Biochemist: The target is a DUF1654 domain-containing protein from Halomonas, possibly just one domain of it.

Its sequence is: MSKSYEQLVKSVQKEIGSPGAQSNQCVEIRQRDDDSADDWARMLEDLGTVENGIMIPLDDTAEHIRLLCNPEESMA

Our starting 86-residue minibinder is: SPAERERERRAINWFNFILGFTVVTFQPDASEKEVKELFEYLKNLAINMGISKKNIDRMLKEFRRKIEEKMKKAKEEAEEEEEEGN

Co-folded model of the target and the binder:
Amino acid sequence: MSKSYEQLVKSVQKEIGSPGAQSNQCVEIRQRDDDSADDWARMLEDLGTVENGIMIPLDDTAEHIRLLCNPEESMA
Amino acid sequence: SPAERERERRAINWFNFILGFTVVTFQPDASEKEVKELFEYLKNLAINMGISKKNIDRMLKEFRRKIEEKMKKAKEEAEEEEEEGN
Repeated sequence: MSKSYEQLVKSVQKEIGSPGAQSNQCVEIRQRDDDSADDWARMLEDLGTVENGIMIPLDDTAEHIRLLCNPEESMA
Repeated sequence: SPAERERERRAINWFNFILGFTVVTFQPDASEKEVKELFEYLKNLAINMGISKKNIDRMLKEFRRKIEEKMKKAKEEAEEEEEEGN
């Protein structure tokens, strides 16, 4: 039974809010076997539109993603 | 202390990113129950990230406004499509 898009979105939210993200200023997410390829692609497209973050694909197929949320301090 | 302010500032930046992602992925046909559950989930996530109640309330108020705007636009588009069919 495949995971719904809503469930995929919730799993990504949990990863971003995890203690690891707080410590390292980054989080890594990976497409799982039960994630629909269409839902994953849709999620990546949506994630890429969020202005506060940087999405870095870590493999050729974008199944492994690193997120950075490190807004620059004002430099004047 | 400066260190405590910096930690909360980082948590706020990550939570702001989470909220932005949530607005973009929000399905405007969500039920009232699903919206309520989403808000409780996000509030608890922010608490666990160490964000003060004052900042959580402020950020969720702004998030609510954005979600309600998205639902309003979706309703208006559905109504325009019905009028076109007449």

Where is the site?

Structural biologist: It spans the target's helical residues, including Val9, Gln13, Ile16 and Leu47, strand residues Leu67 and Cys69, and loop residues Gln25 and Asn52. The binder's first helix makes most of the contact. All structures and binding changes here are computed, not measured.

Biochemist: What is your verdict on the binder mutations F17L+Y41Q?

Structural biologist: Neutral; predicted binding is flat, so we keep the starting design. In helix 1, Leu17 retains the target's Asn52, Leu67 and Cys69 but loses Ile16, Leu47, Val50 and Gly53. In helix 2, Gln41 gives up tyrosine's hold on target Lys10 and Gln13. The contacts don't explain why this costs so little.

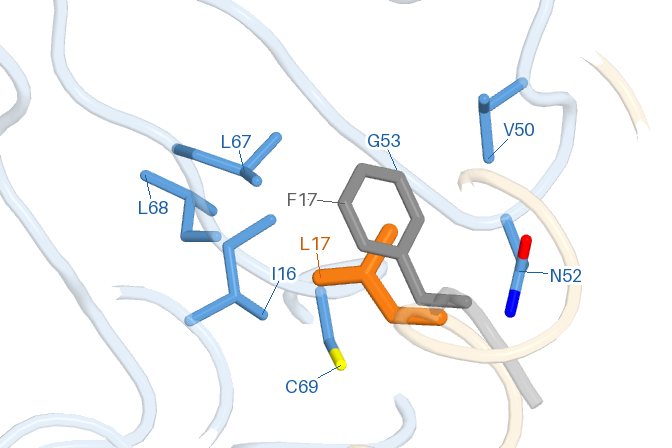
F17L near target Ile16, Asn52, Leu67 and Cys69, with the old side chain gray, the new one orange and target residues blue. Each close-up shows one of several predicted models, with close polar atoms joined by dashes; the discussion ignores those that don't recur across predictions.

Biochemist: Does G20N gain or lose affinity?

Structural biologist: It gains predicted affinity and becomes the working design. Gly20, in helix 1, only grazes the target's Val50, whereas asparagine hydrogen-bonds to target Asn52. That pairing of amides probably explains the gain, even though binder Phe17 loses target Leu47.

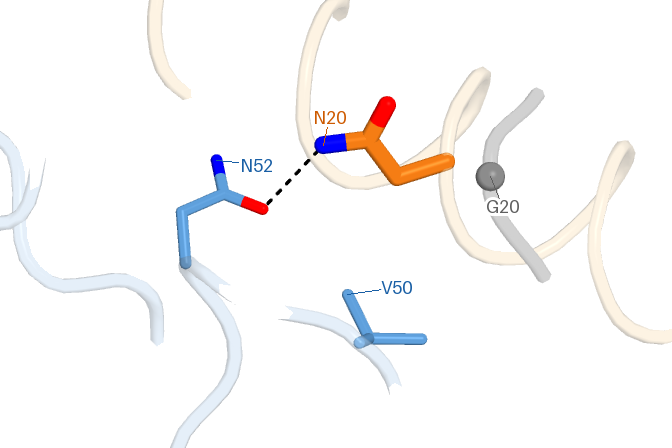
G20N beside target Val50 and Asn52.

Biochemist: Can I order R10T+W14Y+F21L without losing binding?

Structural biologist: No, predicted binding drops, so we leave it. All three sit in helix 1. Thr10 loses arginine's hydrogen bonds to the target's Ser23 and Gln25. Tyr14 no longer reaches target Cys26, Val27 or Leu68, and Leu21 lets go of target Val9, Val12, Gln13 and Met43. Any of these could contribute.

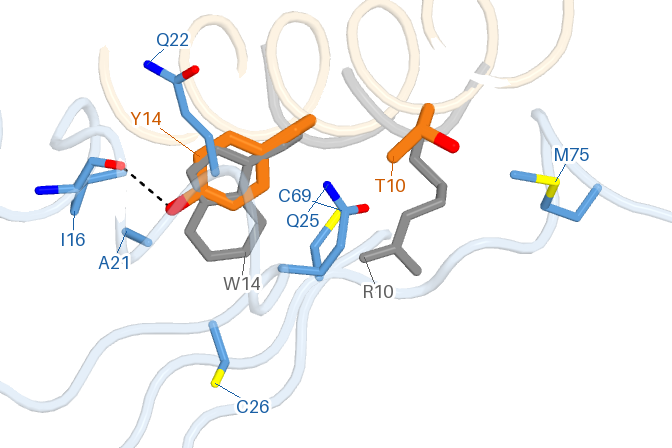
W14Y and R10T near target Ile16, Gln22, Gln25 and Cys69.

Biochemist: Which way does affinity move with F21Y+Q27F+L45K?

Structural biologist: Hardly at all in the prediction, so the working design stands. Tyr21 and Lys45 add hydrogen bonds to the target's backbone at Val9 and Gly17, respectively. Loop residue Phe27 trades a hydrogen bond to target Arg42 for contact with Tyr5 and Glu6. New hydrogen bonds need not help, perhaps because they replace bonds to water.

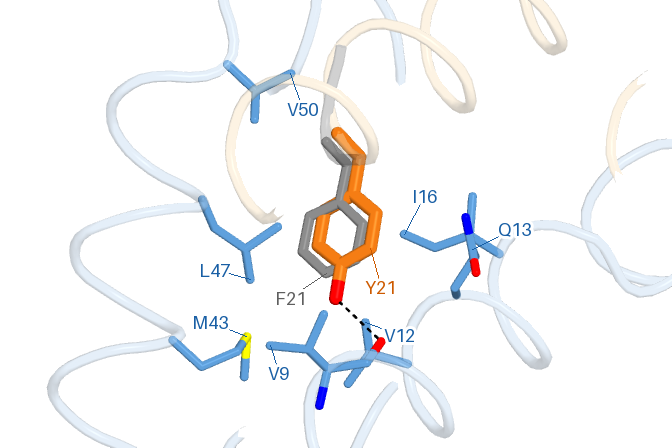
F21Y among target Val9, Val12, Gln13 and Leu47.

Biochemist: Does N13R+W14M improve recognition of the target?

Structural biologist: Yes, predicted recognition improves greatly, and this becomes the working design. In helix 1, Arg13 hydrogen-bonds to the target's Gln25, where asparagine leaned on Pro71. Met14 touches less than tryptophan but keeps target Ile16, Ala21, Gln22, Gln25 and Cys69, while binder Phe17 regains target Leu47. Flexible methionine may let the helix settle better, though neither mutation can take sole credit.

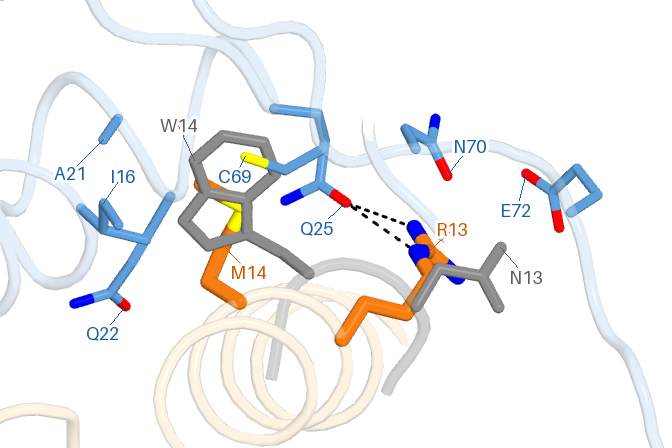
W14M and N13R near target Ile16, Gln22, Gln25 and Cys69.

Biochemist: With V24A+T25A, is binding increased, decreased or unchanged?

Structural biologist: Essentially unchanged in the model, and not carried forward. Late in helix 1, Ala24 still meets the target's Asp46, while Ala25 keeps target Val9 but loses Asp46. The trimmed atoms seem to contribute little.

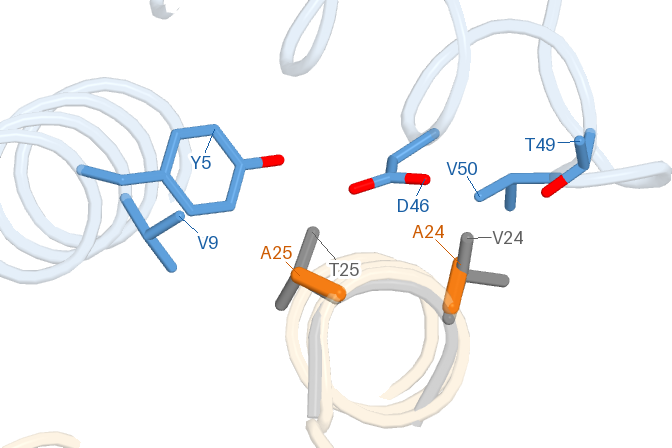
T25A and V24A near target Val9 and Asp46.

Biochemist: How do you judge F17E+M49F?

Structural biologist: Very unfavourable; predicted binding falls sharply, so we discard it. Phe17 nestles among the target's Ile16, Leu47, Val50, Leu67 and Cys69, but glutamate retains only Cys69. In helix 2, Phe49 loses methionine's contact with target Gln22, and the whole binder shifts. A charge in that greasy pocket is the likelier culprit.

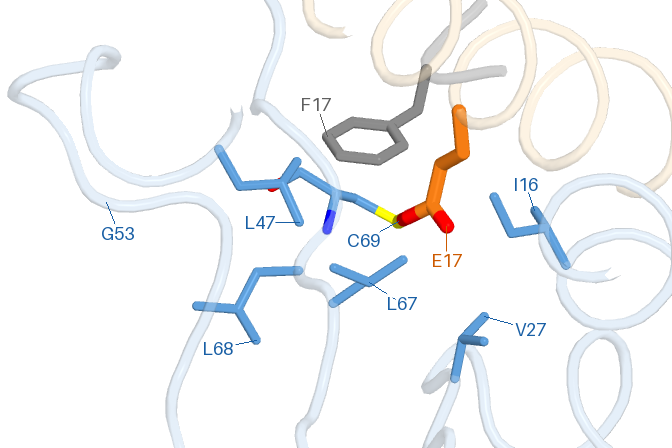
F17E near target Ile16, Leu47, Leu67 and Cys69.

Biochemist: Is affinity gained or lost with A11I+N20Q+F21Y?

Structural biologist: Much is lost, by prediction, so the working design stays. Ile11, like alanine, only brushes the target's Gln22, and Tyr21 loses target Met43. Gln20 rests on target Val50 instead of bonding to Asn52. Since Tyr21 was tolerated in another combination, I suspect the longer amide at 20 is misplaced.

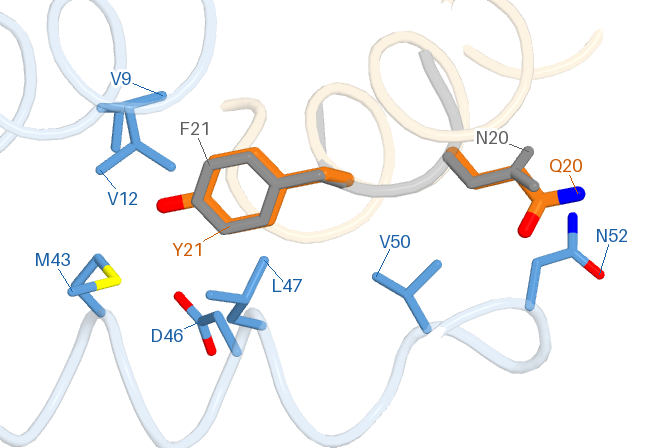
F21Y and N20Q near target Val9, Leu47, Val50 and Asn52.

Biochemist: Is M14W+F21L+L42Q safe to order?

Structural biologist: No, binding is expected to drop steeply, so we pass. Trp14 regains the target's Cys26, Val27 and Leu68, but Leu21 touches only target Ile16 and Leu47, leaving much of phenylalanine's pocket empty. Binder position 42 has no stable target contact either way, although glutamine might disturb the fold. The blame cannot be divided.

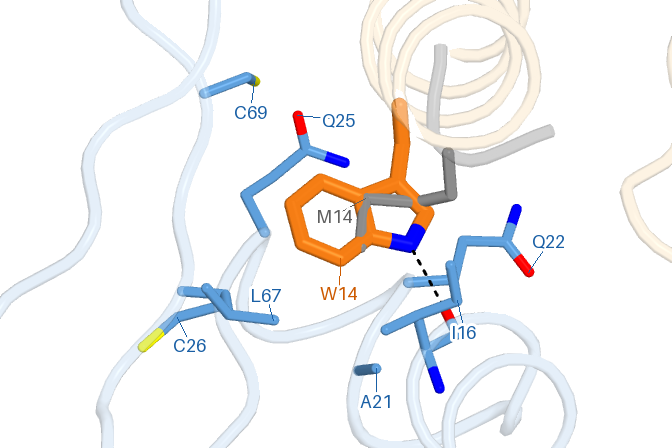
M14W near target Ala21, Gln22, Cys26 and Cys69.

Biochemist: Where does V24H take affinity?

Structural biologist: Nowhere much; the predicted value stays put, and we keep valine. Histidine moves from the target's Asp46 to Thr49 and Val50, while binder Phe21 loses that Val50 contact. Position 24 looks permissive.

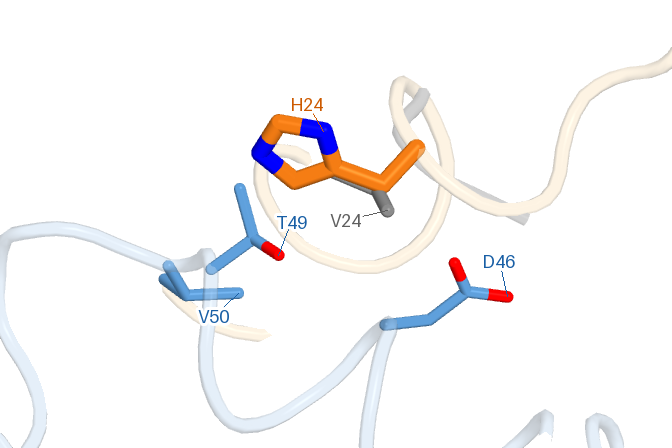
V24H near target Asp46, Thr49 and Val50.

Biochemist: Is the target better recognized with R13W+Y41K?

Structural biologist: No, predicted recognition is far worse, so neither is kept. Trp13 exchanges the hydrogen bond to target Gln25 for contact with Asn70. Lys41 loses tyrosine's hydrogen bonds to target Lys10 and Gln13, and brings positive charge near target Lys10 and Lys14, which may repel it. Binder Asn20 also loses its bond to target Asn52.

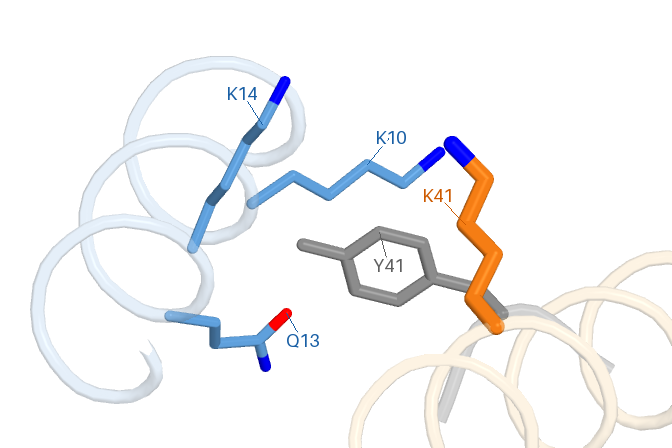
Y41K beside target Lys10, Gln13 and Lys14.

Biochemist: How would you classify binding with F17L+Q27P+Y41F?

Structural biologist: Increased, in the prediction, making this the working design. Leu17 holds the target's Ile16, Asn52, Leu67 and Cys69, a smaller footprint than phenylalanine's. Pro27 meets target Met1, where glutamine only skimmed Arg42. Phe41 gives up tyrosine's hydrogen bonds but lies against target Lys10, Gln13 and Lys14, whose hydrocarbon stems plausibly suit a ring. No single mutation is shown to be responsible.

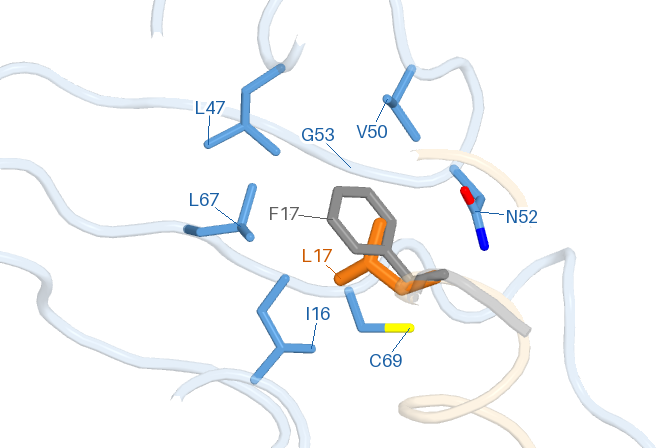
F17L near target Ile16, Asn52, Leu67 and Cys69.

Biochemist: And your verdict on I12G+N20H?

Structural biologist: Neutral; modelled binding is level, and the working design stands. Gly12, in helix 1, drops isoleucine's contact with the target's Met75. His20 preserves the hydrogen bond to target Asn52, suggesting that the bond matters more than asparagine itself.

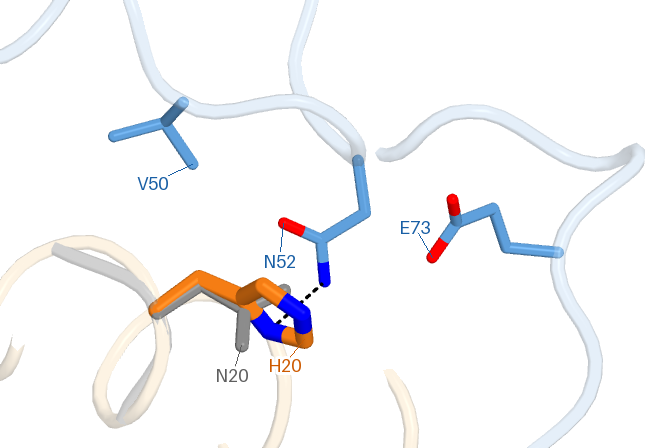
N20H near target Val50, Asn52 and Glu73.

Biochemist: Does R13K+L45V+R58T lose or gain affinity?

Structural biologist: Neither, by prediction, so we keep what we have. In the working design, Arg13 now only grazes the target's Gln25 and nearby residues; lysine settles against Gln25. Val45 loses target Gln13, and Thr58, in helix 3, loses a marginal touch on target Met75. These contacts appear dispensable.

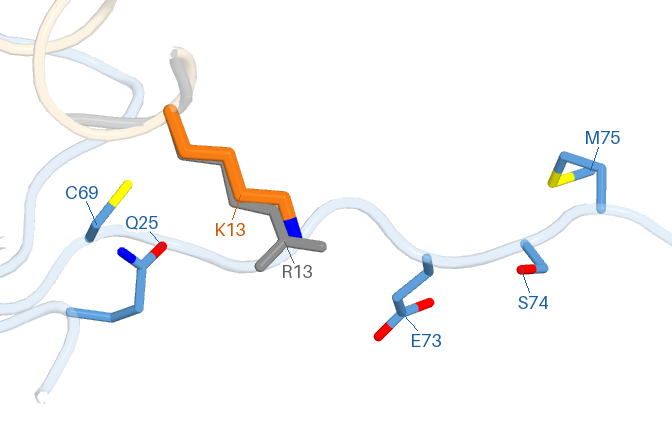
R13K near target Gln25, Glu73 and Met75.

Biochemist: Could I order R9K+I18V and keep binding?

Structural biologist: Yes, binding is expected to hold steady, though the working design stays. Both are conservative changes in helix 1. Lys9 loses only a faint contact with the target's Met75, and Val18 covers target Gln13 and Ile16 as isoleucine does.

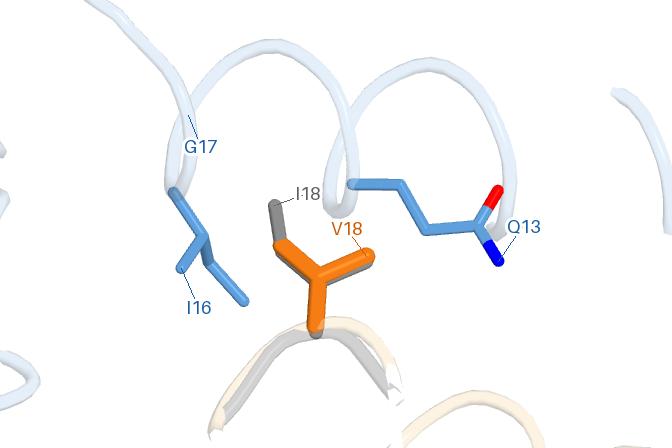
I18V near target Gln13, Ile16 and Gly17.

Biochemist: In which direction does R13H+L17E+T22S move affinity?

Structural biologist: Far downward in the model, so we drop it. His13 hydrogen-bonds to the target's Gln25, and Ser22 keeps threonine's bond to target Gln13. Glu17, however, forfeits leucine's snug fit, scarcely reaching target Ile16 and Leu68, and binder Asn20 loses its bond to target Asn52. Again, a charge at this nonpolar spot is the main suspect.

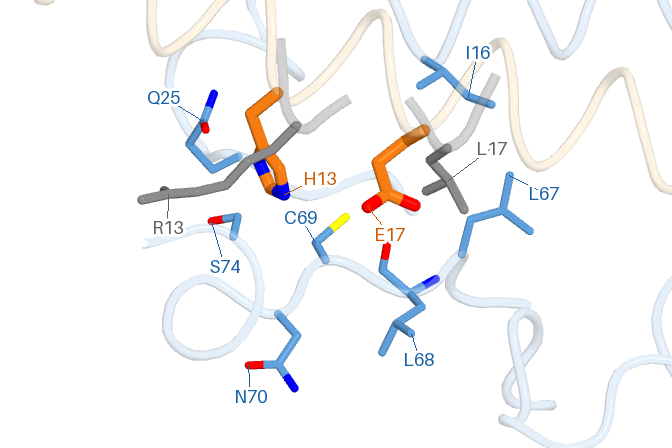
R13H and L17E near target Ile16, Gln25, Leu67 and Cys69.

Biochemist: Does N16S confer better recognition?

Structural biologist: No, predicted recognition is about the same, so it is not adopted. In helix 1, serine hydrogen-bonds to the target's Asn52, which asparagine hardly reaches. Binder Asn20 already engages that residue, so another partner may add little.

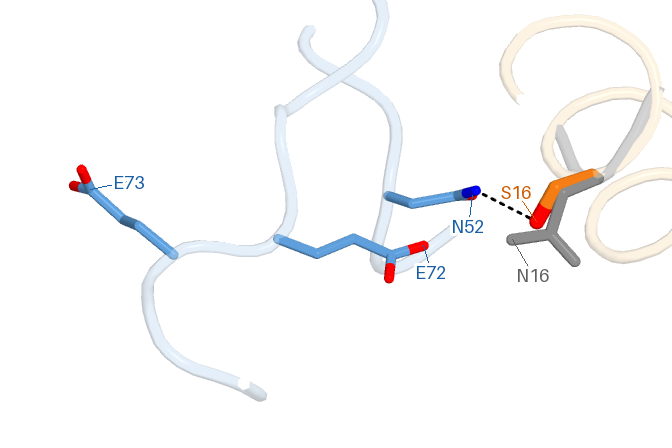
N16S near target Asn52, Glu72 and Glu73.

Biochemist: Which design is best overall?

Structural biologist: The one carrying N13R+W14M+F17L+G20N+Q27P+Y41F. It is predicted to bind far better than the start, and its interface is modelled with confidence.

Its sequence is: SPAERERERRAIRMFNLILNFTVVTFPPDASEKEVKELFEFLKNLAINMGISKKNIDRMLKEFRRKIEEKMKKAKEEAEEEEEEGN

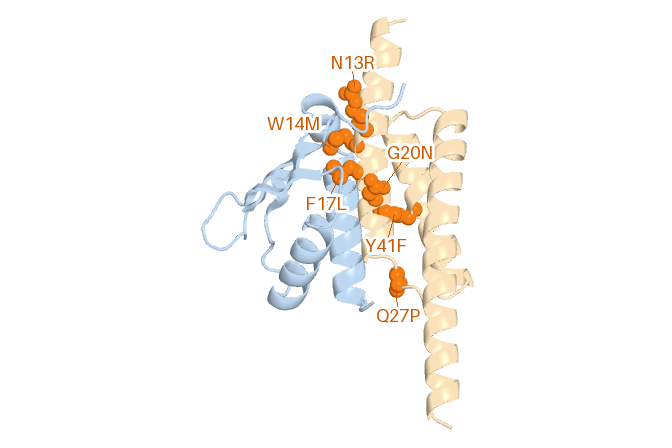
The final complex, with the target pale blue, the binder pale orange and side chains that differ from the start as orange spheres.

Biochemist: So what does this target want from a binder?

Structural biologist: The predictions favour a nonpolar stripe along helix 1: methionine at 14 against the target's Ile16, Ala21 and Cys69, leucine or phenylalanine at 17 against target Leu67 and Cys69, and phenylalanine at 21 among target Val9, Val12, Met43 and Leu47.

Beside it, they favour asparagine or histidine at binder position 20 to hydrogen-bond with target Asn52, the only gain traced to a single mutation being G20N. Binder Arg10 and an arginine or lysine at 13 suit the region around target Gln25. The best design also sets a ring at 41 against target Lys10 and Lys14, and proline at 27 against target Met1. Binder positions 16, 24 and 25 seem forgiving.

The predictions argue against glutamate at 17, leucine at 21, glutamine at 20 and lysine at 41, although each appears only alongside other mutations. Extra contacts or hydrogen bonds alone do not guarantee better predicted binding.